# Fitting a minibinder to an IrrE N-terminal-like domain

A binding site that mixes oily and charged side chains poses a double problem: a partner must cover the nonpolar surface without stranding the charges away from water. This site, on an IrrE N-terminal-like domain-containing protein from Companilactobacillus, set aromatic and aliphatic groups among several carboxylates. The binder was a helical protein of 94 residues.

Target sequence: MSDVTTYLLNYALDNHIGFELLNGIDSDWPSLAIPERNMMFINTNWYKQEELPMVVAHEIGHMLNGDSCYMYDKSGVGKINAESAANKVAIDLLLQYCKDYDIHFNSYIMFLQQFCIPLRYEYIAKRKMVVM

Starting binder sequence: QKLSLSEKIEKAAKILAKQAGLTDGKDAKRLRKEVKYLAKIIEAAAIKKGKPLSEITVEDVIDVLEEHIIGLSKSFLKKARKLLKVVLKIVVEN

The two are predicted to dock like this:
Amino acid sequence: MSDVTTYLLNYALDNHIGFELLNGIDSDWPSLAIPERNMMFINTNWYKQEELPMVVAHEIGHMLNGDSCYMYDKSGVGKINAESAANKVAIDLLLQYCKDYDIHFNSYIMFLQQFCIPLRYEYIAKRKMVVM
Amino acid sequence: QKLSLSEKIEKAAKILAKQAGLTDGKDAKRLRKEVKYLAKIIEAAAIKKGKPLSEITVEDVIDVLEEHIIGLSKSFLKKARKLLKVVLKIVVEN
């Protein structure tokens, strides 16, 4: 398990976020947050291991935001907003990891690529990072 | 005496393991964890759909999964549907 994944799981423990690590399940089973049960399931056998830090941070984002999966409106705007809000929390957590471990990037794009964060978040990453 | 959710999960996992010829080891542990995953989603589906557990269908559970995860694999959905047929039956038993 990587240092960043361990950092994120320790963050979850410190914030009383329940989680279960699913070792040895099929590699294409998705990770999922269930805030109503204070539980997130993390597939540690995920077939793209490089995505795992962002996966964990994203599910923590859902848990912190209380995305309880209330009925979505028929436009789907509530679901899109909830996913975007979870990703913003994930970016904050990953930036804090980088600060705590003295990890620097020459650009916000390199940060996004390192953690497999969708490029559409480049504006948010730029604003949160002081890039010289 | 009524079984707890945890006891129902173990019962369903043992039934599914026997049906698949999985008697021990890593495969049996994997199946137990996958059954636990599905049992918790069944509970979440009951909350989201506003239905008692006894009325939750396989399609209700799949709807919840598809609402929250884009691009679910056909392999996952096929396996999840197969397991849910057993898990739902046992979870709703008294």

All structures and binding changes described here were computed, and none was measured. Each mutant was compared with the template, meaning the best design up to that point.

## Phenylalanine in place of Leu38, serine in place of Glu43

Both positions lay in the binder's second helix, where Leu38 rested against the target's Trp29 and Glu43 formed a salt bridge with the target's Arg37. The variant was predicted to lose affinity. It could not be placed reliably on the target. Crowding by the larger ring or loss of the charge pair might have been responsible.

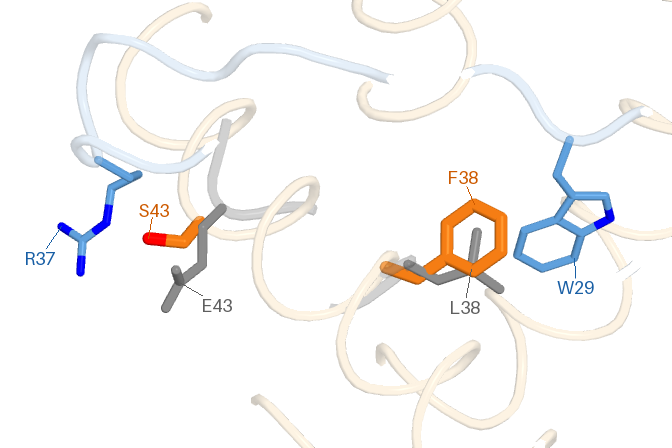
Phenylalanine in place of Leu38 and serine in place of Glu43, near Trp29 and Arg37, with old side chains gray, new ones orange and target residues blue. Here and below, any dashes link polar atoms that lie close in one sampled model; only those that persist from model to model count as bonds in the text.

## Lysine in place of Ala28, valine in place of Ile47

In the same helix, Ala28 had no lasting contact with the target, while Ile47 leaned on the target's Glu36. The modelled interaction was essentially unaffected. Lys28 also stayed clear of the interface, and Val47 met the target's Tyr70 instead, suggesting an even trade. The template was kept.

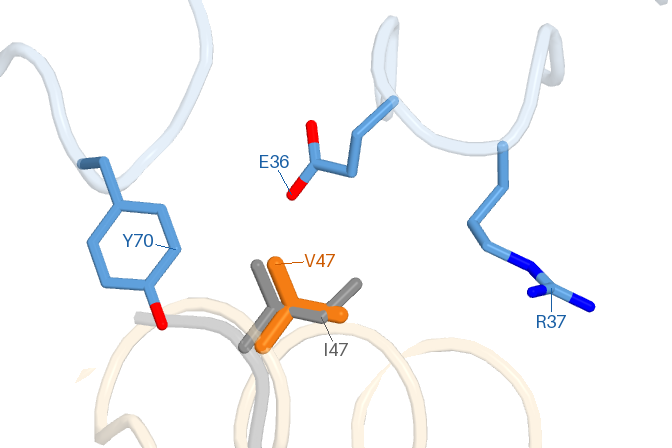
Valine in place of Ile47, with the target's Glu36, Arg37 and Tyr70.

## Isoleucine in place of Tyr37

The binder's Tyr37, midway along the second helix, lay against the target's Leu22, Trp29 and Phe41 and hydrogen-bonded to the backbone of its Pro30. With isoleucine there, predicted affinity fell sharply, and no dependable binding arrangement emerged. Isoleucine is nonpolar but has neither the ring's reach nor its hydroxyl, so oiliness alone seemed insufficient.

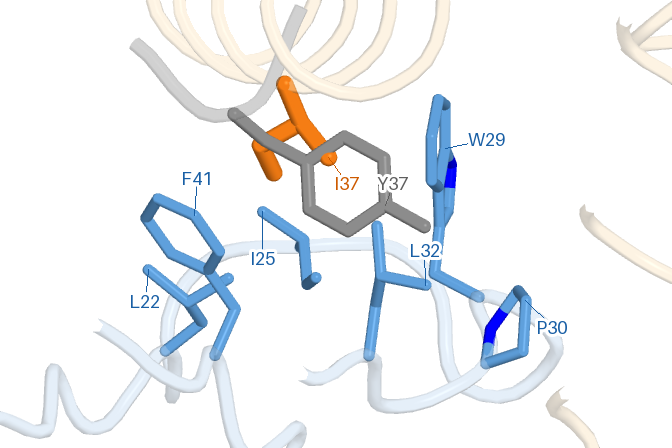
Isoleucine in place of Tyr37, with the target's Leu22, Ile25, Trp29, Pro30, Leu32 and Phe41.

## Histidine in place of Lys33, aspartate in place of Glu43

The binder's Lys33, a helical turn before Tyr37, touched the target's Leu22 and Ile25 and hydrogen-bonded to its Asn23 backbone. Glu43 paired with the target's Arg37. With both substitutions, the binder appeared to match the template in the predictions. His33 retained only the Ile25 contact, while Asp43 preserved the salt bridge. A new bridge from the binder's Arg30 to the target's Asp26 may have offset the losses. Neither substitution was kept.

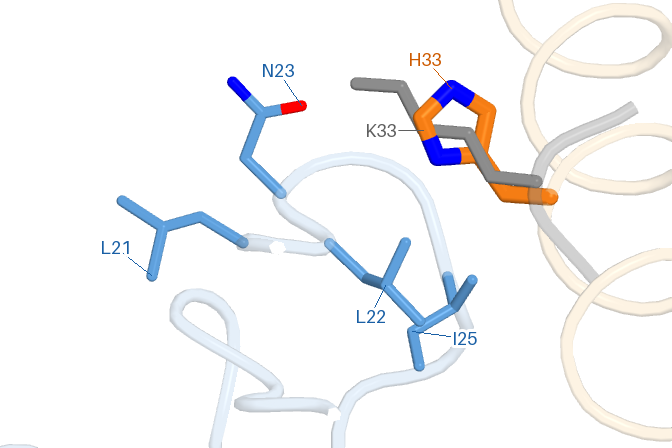
Histidine in place of Lys33, with the target's Leu21, Leu22, Asn23 and Ile25.

## Asparagine in place of Tyr37

This mutant put a small amide where the binder's tyrosine had spanned the target's Leu22, Trp29 and Phe41. The variant lost predicted affinity, and its position on the target was uncertain. Asparagine can form hydrogen bonds but, like isoleucine, probably could not fill the space left by the ring.

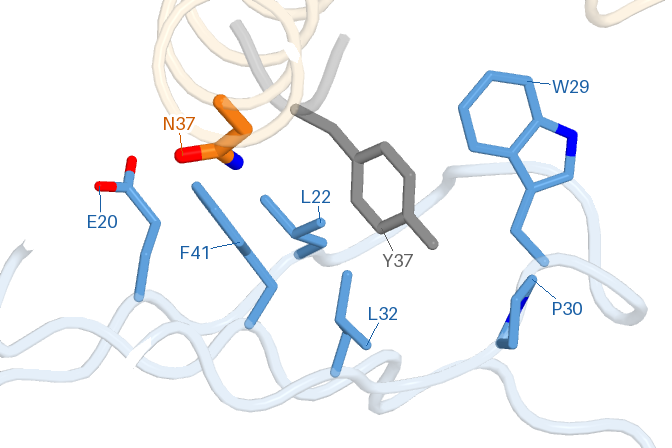
Asparagine in place of Tyr37, laid onto the earlier design's pose, with the target's Glu20, Leu22, Trp29, Pro30, Leu32 and Phe41.

## Alanine in place of Glu34, isoleucine in place of Phe76

Glu34, in the binder's second helix, touched the target's Ile25 and Trp29 and hydrogen-bonded to the Asp26 backbone, close to that residue's like charge. Phe76, in the fourth helix, covered the target's Trp29 and Pro30. The computed interaction suffered badly, leaving no trustworthy complex. Both substitutions shrank side chains around Trp29, a plausible cause, though their shares could not be separated.

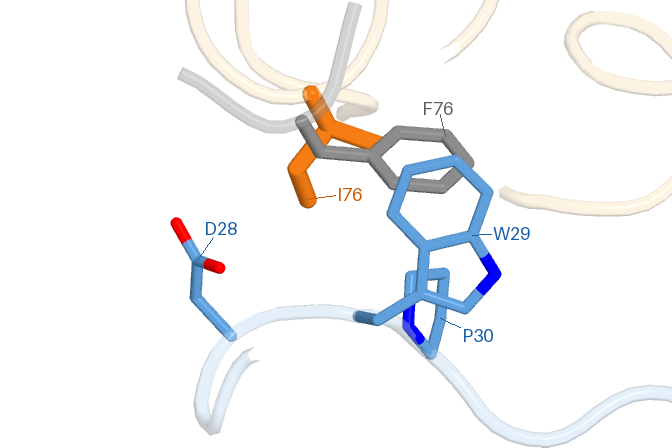
Isoleucine in place of Phe76, with the target's Asp28, Trp29 and Pro30.

## Lysine in place of Arg30, aspartate in place of Glu67

Arg30, early in the binder's second helix, lay on the target's Gly24 and Ile25. Glu67, in the third helix, hydrogen-bonded through its backbone to the target's Lys79. With this pair, predicted affinity rose. Lys30 touched Ile25 and formed a salt bridge with the target's Asp26, while Asp67 only grazed the target's Tyr72 and Lys79. The charge pair may have helped, but neither substitution was tested alone. Both entered the template.

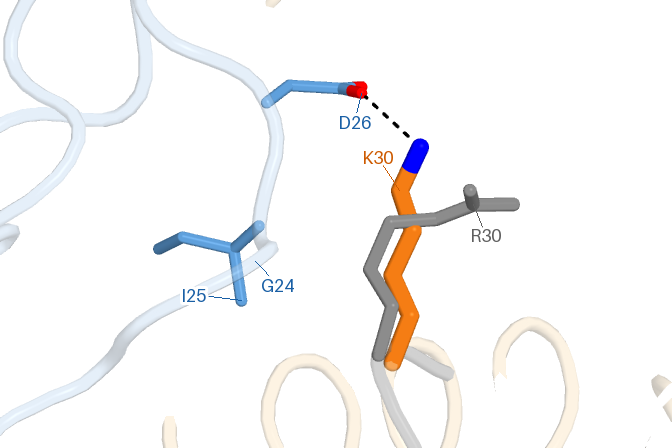
Lysine in place of Arg30, with the target's Gly24, Ile25 and Asp26.

## Valine in place of His68, lysine in place of Ser75

The binder's His68, in the third helix, touched the target's Leu32 and Cys69, and Ser75, in the fourth, hydrogen-bonded to the target's Asp28. In the model, this mutant bound about as well as the template. Val68 kept the Cys69 contact and Lys75 merely brushed Asp28, so the lost contacts seemed dispensable here. The template stood.

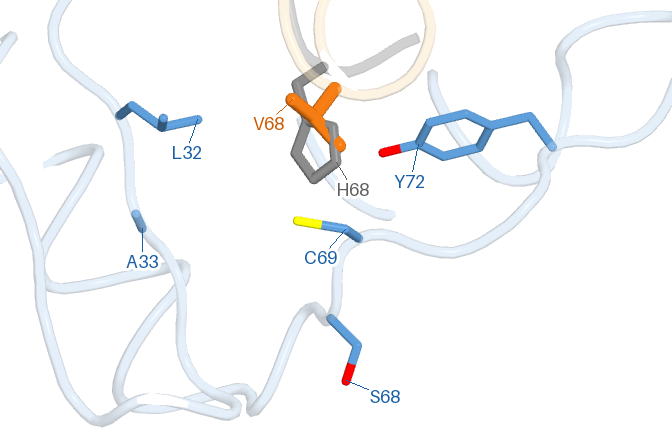
Valine in place of His68, with the target's Leu32, Ala33, Ser68, Cys69 and Tyr72.

## Leucine in place of Lys48, tryptophan in place of Leu72

Lys48, late in the binder's second helix, touched the target's Cys69 and Tyr70 and hydrogen-bonded to the Cys69 backbone. Leu72, in a binder loop, sat on the target's Pro30. The variant lost much of its predicted affinity. Leu48 moved to the target's Glu36, and Trp72 found no stable contact. The indole may have been too bulky to sit on Pro30, although the lost hydrogen bond could also have mattered.

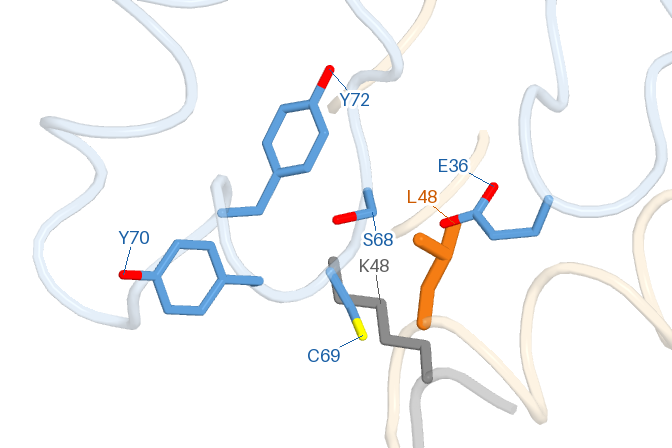
Leucine in place of Lys48, with the target's Glu36, Ser68, Cys69, Tyr70 and Tyr72.

## Isoleucine in place of Glu34, phenylalanine in place of Lys48

The binder's Glu34 lay on the target's Ile25 and Trp29, near Asp26, while Lys48 held the target's Cys69 backbone. The predicted interaction suffered. Ile34 kept both nonpolar contacts and Phe48 met the target's Cys69 and Tyr72, but the hydrogen bond from position 48 vanished, as did that from the binder's Lys33 to the target's Asn23. These losses perhaps outweighed any relief of charge repulsion.

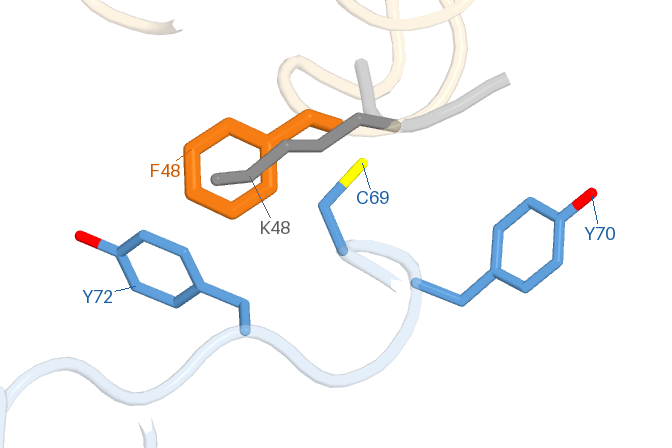
Phenylalanine in place of Lys48, with the target's Cys69, Tyr70 and Tyr72.

## Asparagine in place of Phe76

The binder's Phe76 had covered the target's Trp29 and Pro30. With asparagine there, computed affinity fell steeply, and the binder had no well-defined placement. Aromatic rings pack well against both tryptophan and proline, and this lone substitution suggested that the earlier isoleucine mutant had also missed the ring.

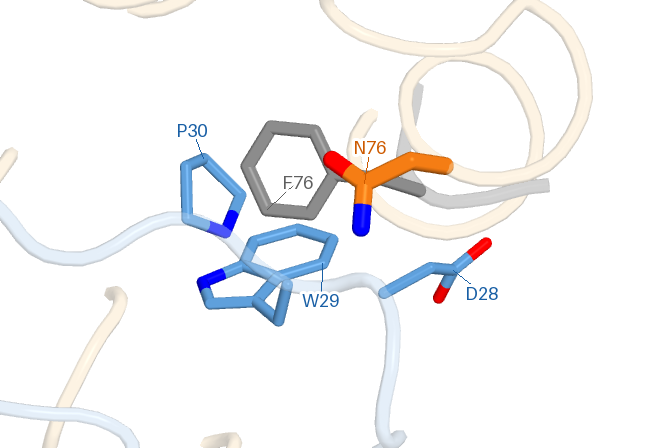
Asparagine in place of Phe76, with the target's Asp28, Trp29 and Pro30.

## Aspartate in place of Ser75, tryptophan in place of Leu83

In the binder's fourth helix, Ser75 hydrogen-bonded to the target's Asp28 and Leu83 touched its Trp29. With both replaced, the binder was predicted to underperform the template. Asp75 lost hold of the target, possibly repelled by Asp28, while Trp83 reached no partner beyond Trp29 despite its size.

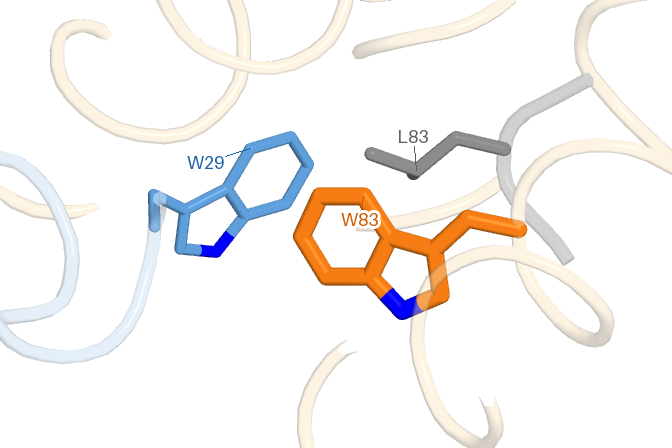
Tryptophan in place of Leu83, with the target's Trp29.

## Histidine in place of Tyr37, glutamine in place of Glu66

The binder's Tyr37 contacted the target's Leu22, Trp29, Leu32, Phe41 and Pro30 backbone. Glu66, in the third helix, made a backbone hydrogen bond to the target's Lys79. The variant showed a large predicted loss of affinity and could not be positioned with any certainty. Glutamine retains the same backbone, so the smaller, more polar ring at 37 was the likelier cause, in keeping with the other substitutions there.

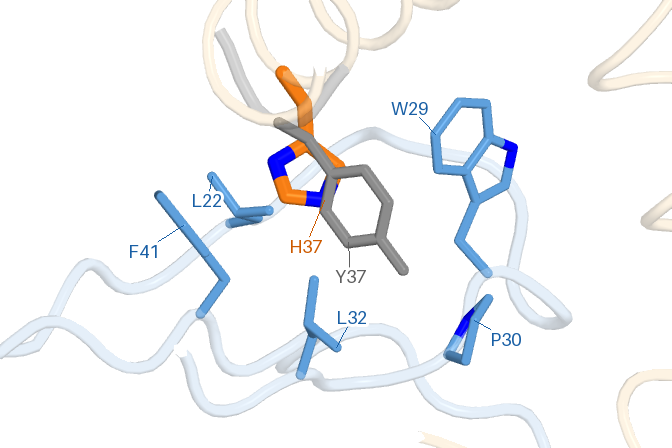
Histidine in place of Tyr37, with the target's Leu22, Trp29, Pro30, Leu32 and Phe41.

## Tyrosine in place of Lys40

Lys40, a helical turn beyond the binder's Tyr37, touched only the target's Phe41. With tyrosine there, the modelled interaction benefited greatly. Tyr40 kept that contact and spread across the target's Ile34, Arg37 and Met39. A broad ring probably covered this largely nonpolar patch better than a thin, charged chain, and removing a positive charge near Arg37 may have helped. This mutant became the template.

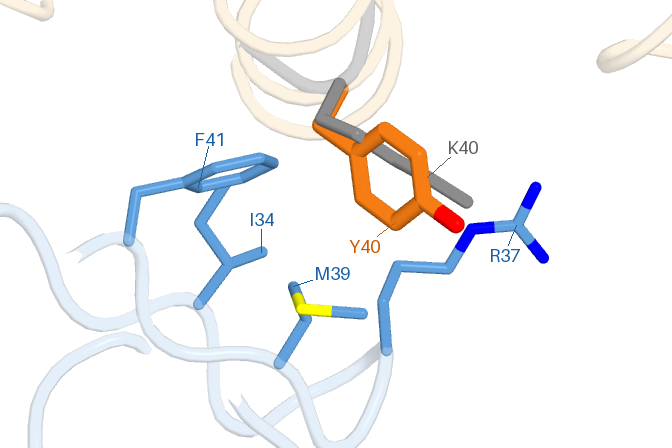
Tyrosine in place of Lys40, with the target's Ile34, Arg37, Met39 and Phe41.

## Methionine in place of Glu34, lysine in place of His68

In this template, the binder's Glu34 touched the target's Trp29 and still lay near Asp26, while His68 only skimmed the target's Lys79. With the two substitutions, expected affinity rose. Met34 lay on the target's Ile25 and Trp29, and Lys68 on its Leu32 and Tyr72. Methionine removed a like charge and, being flexible, may have fitted better than isoleucine had, but the credit belonged to the pair. Both were carried forward.

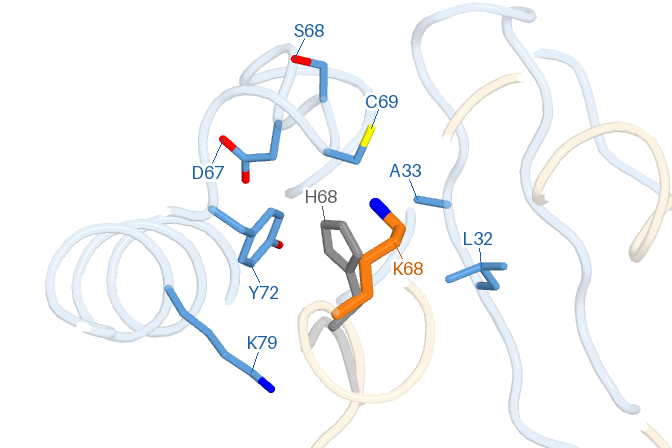
Lysine in place of His68, with the target's Leu32, Ala33, Asp67, Ser68, Cys69, Tyr72 and Lys79.

## Glutamine in place of Lys33

The binder's Lys33 now touched the target's Leu22 and hydrogen-bonded to its Leu21 backbone. With glutamine, the binder appeared in the model to bind less well than the template. Gln33 kept the Leu22 contact but bonded to the target's Gly24 backbone instead, and the binder's Lys48 lost a hydrogen bond to the target's Tyr72. Because histidine had been tolerated earlier, a simple need for positive charge did not explain the result.

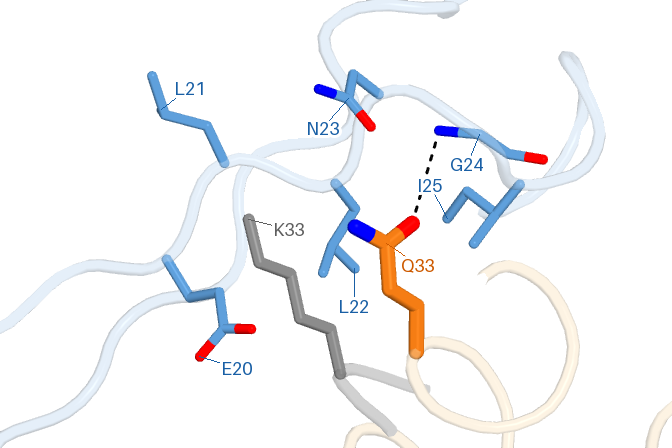
Glutamine in place of Lys33, with the target's Glu20, Leu21, Leu22, Asn23, Gly24 and Ile25.

## Alanine in place of Lys36, leucine in place of Lys48

Lys36, in the binder's second helix, formed a salt bridge with the target's Glu20 and touched its Phe41. Lys48 met the target's Cys69 and Tyr72 backbone. The variant roughly kept its predicted affinity. Ala36 scarcely reached Phe41, but Leu48 settled against the target's Glu36, Ser68 and Met71, and the binder's Lys68 gained a possibly compensating salt bridge with Glu36. This tolerance hinted that Trp72 had driven the earlier loss with Leu48, although the templates differed. Neither substitution was kept.

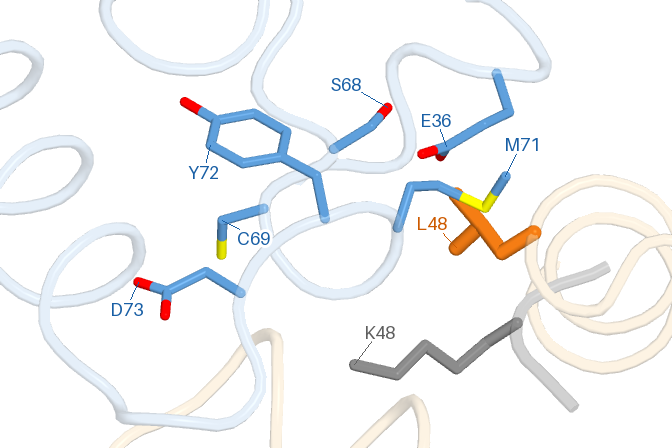
Leucine in place of Lys48, with the target's Glu36, Ser68, Cys69, Met71, Tyr72 and Asp73.

## The resulting design

The best design carried Lys30, Met34, Tyr40, Asp67 and Lys68. It was predicted to bind far better than the starting binder, with a confidently modelled interface.

Final binder sequence: QKLSLSEKIEKAAKILAKQAGLTDGKDAKKLRKMVKYLAYIIEAAAIKKGKPLSEITVEDVIDVLEDKIIGLSKSFLKKARKLLKVVLKIVVEN

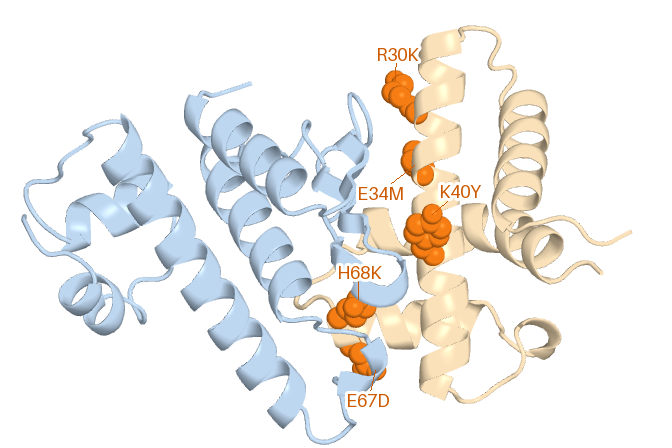
The whole final complex, with the target pale blue, the binder pale orange and the side chains that differ from the start as orange spheres.

## What this target wanted from a binder

The predictions favored aromatic rings at three binder positions: tyrosine at 37, over the target's Leu22, Trp29, Leu32 and Phe41 and bonded to its Pro30 backbone; phenylalanine at 76, on Trp29 and Pro30; and tyrosine at 40, across Ile34, Arg37, Met39 and Phe41. Binder leucines at 38, 72 and 83 completed the cover of Trp29 and Pro30. Methionine at 34 with lysine at 68, and lysine at 30 with aspartate at 67, were favored as pairs. At the rim, lysine at 33 was preferred to glutamine, and either acid at 43 could pair with the target's Arg37, while positions 36, 47 and 48 tolerated change in some combinations.

The predictions most clearly disfavored smaller side chains at 37 and 76. On weaker evidence from paired substitutions, they also argued against bulky rings in place of those leucines, and against acidic side chains facing the target's Asp26 and Asp28.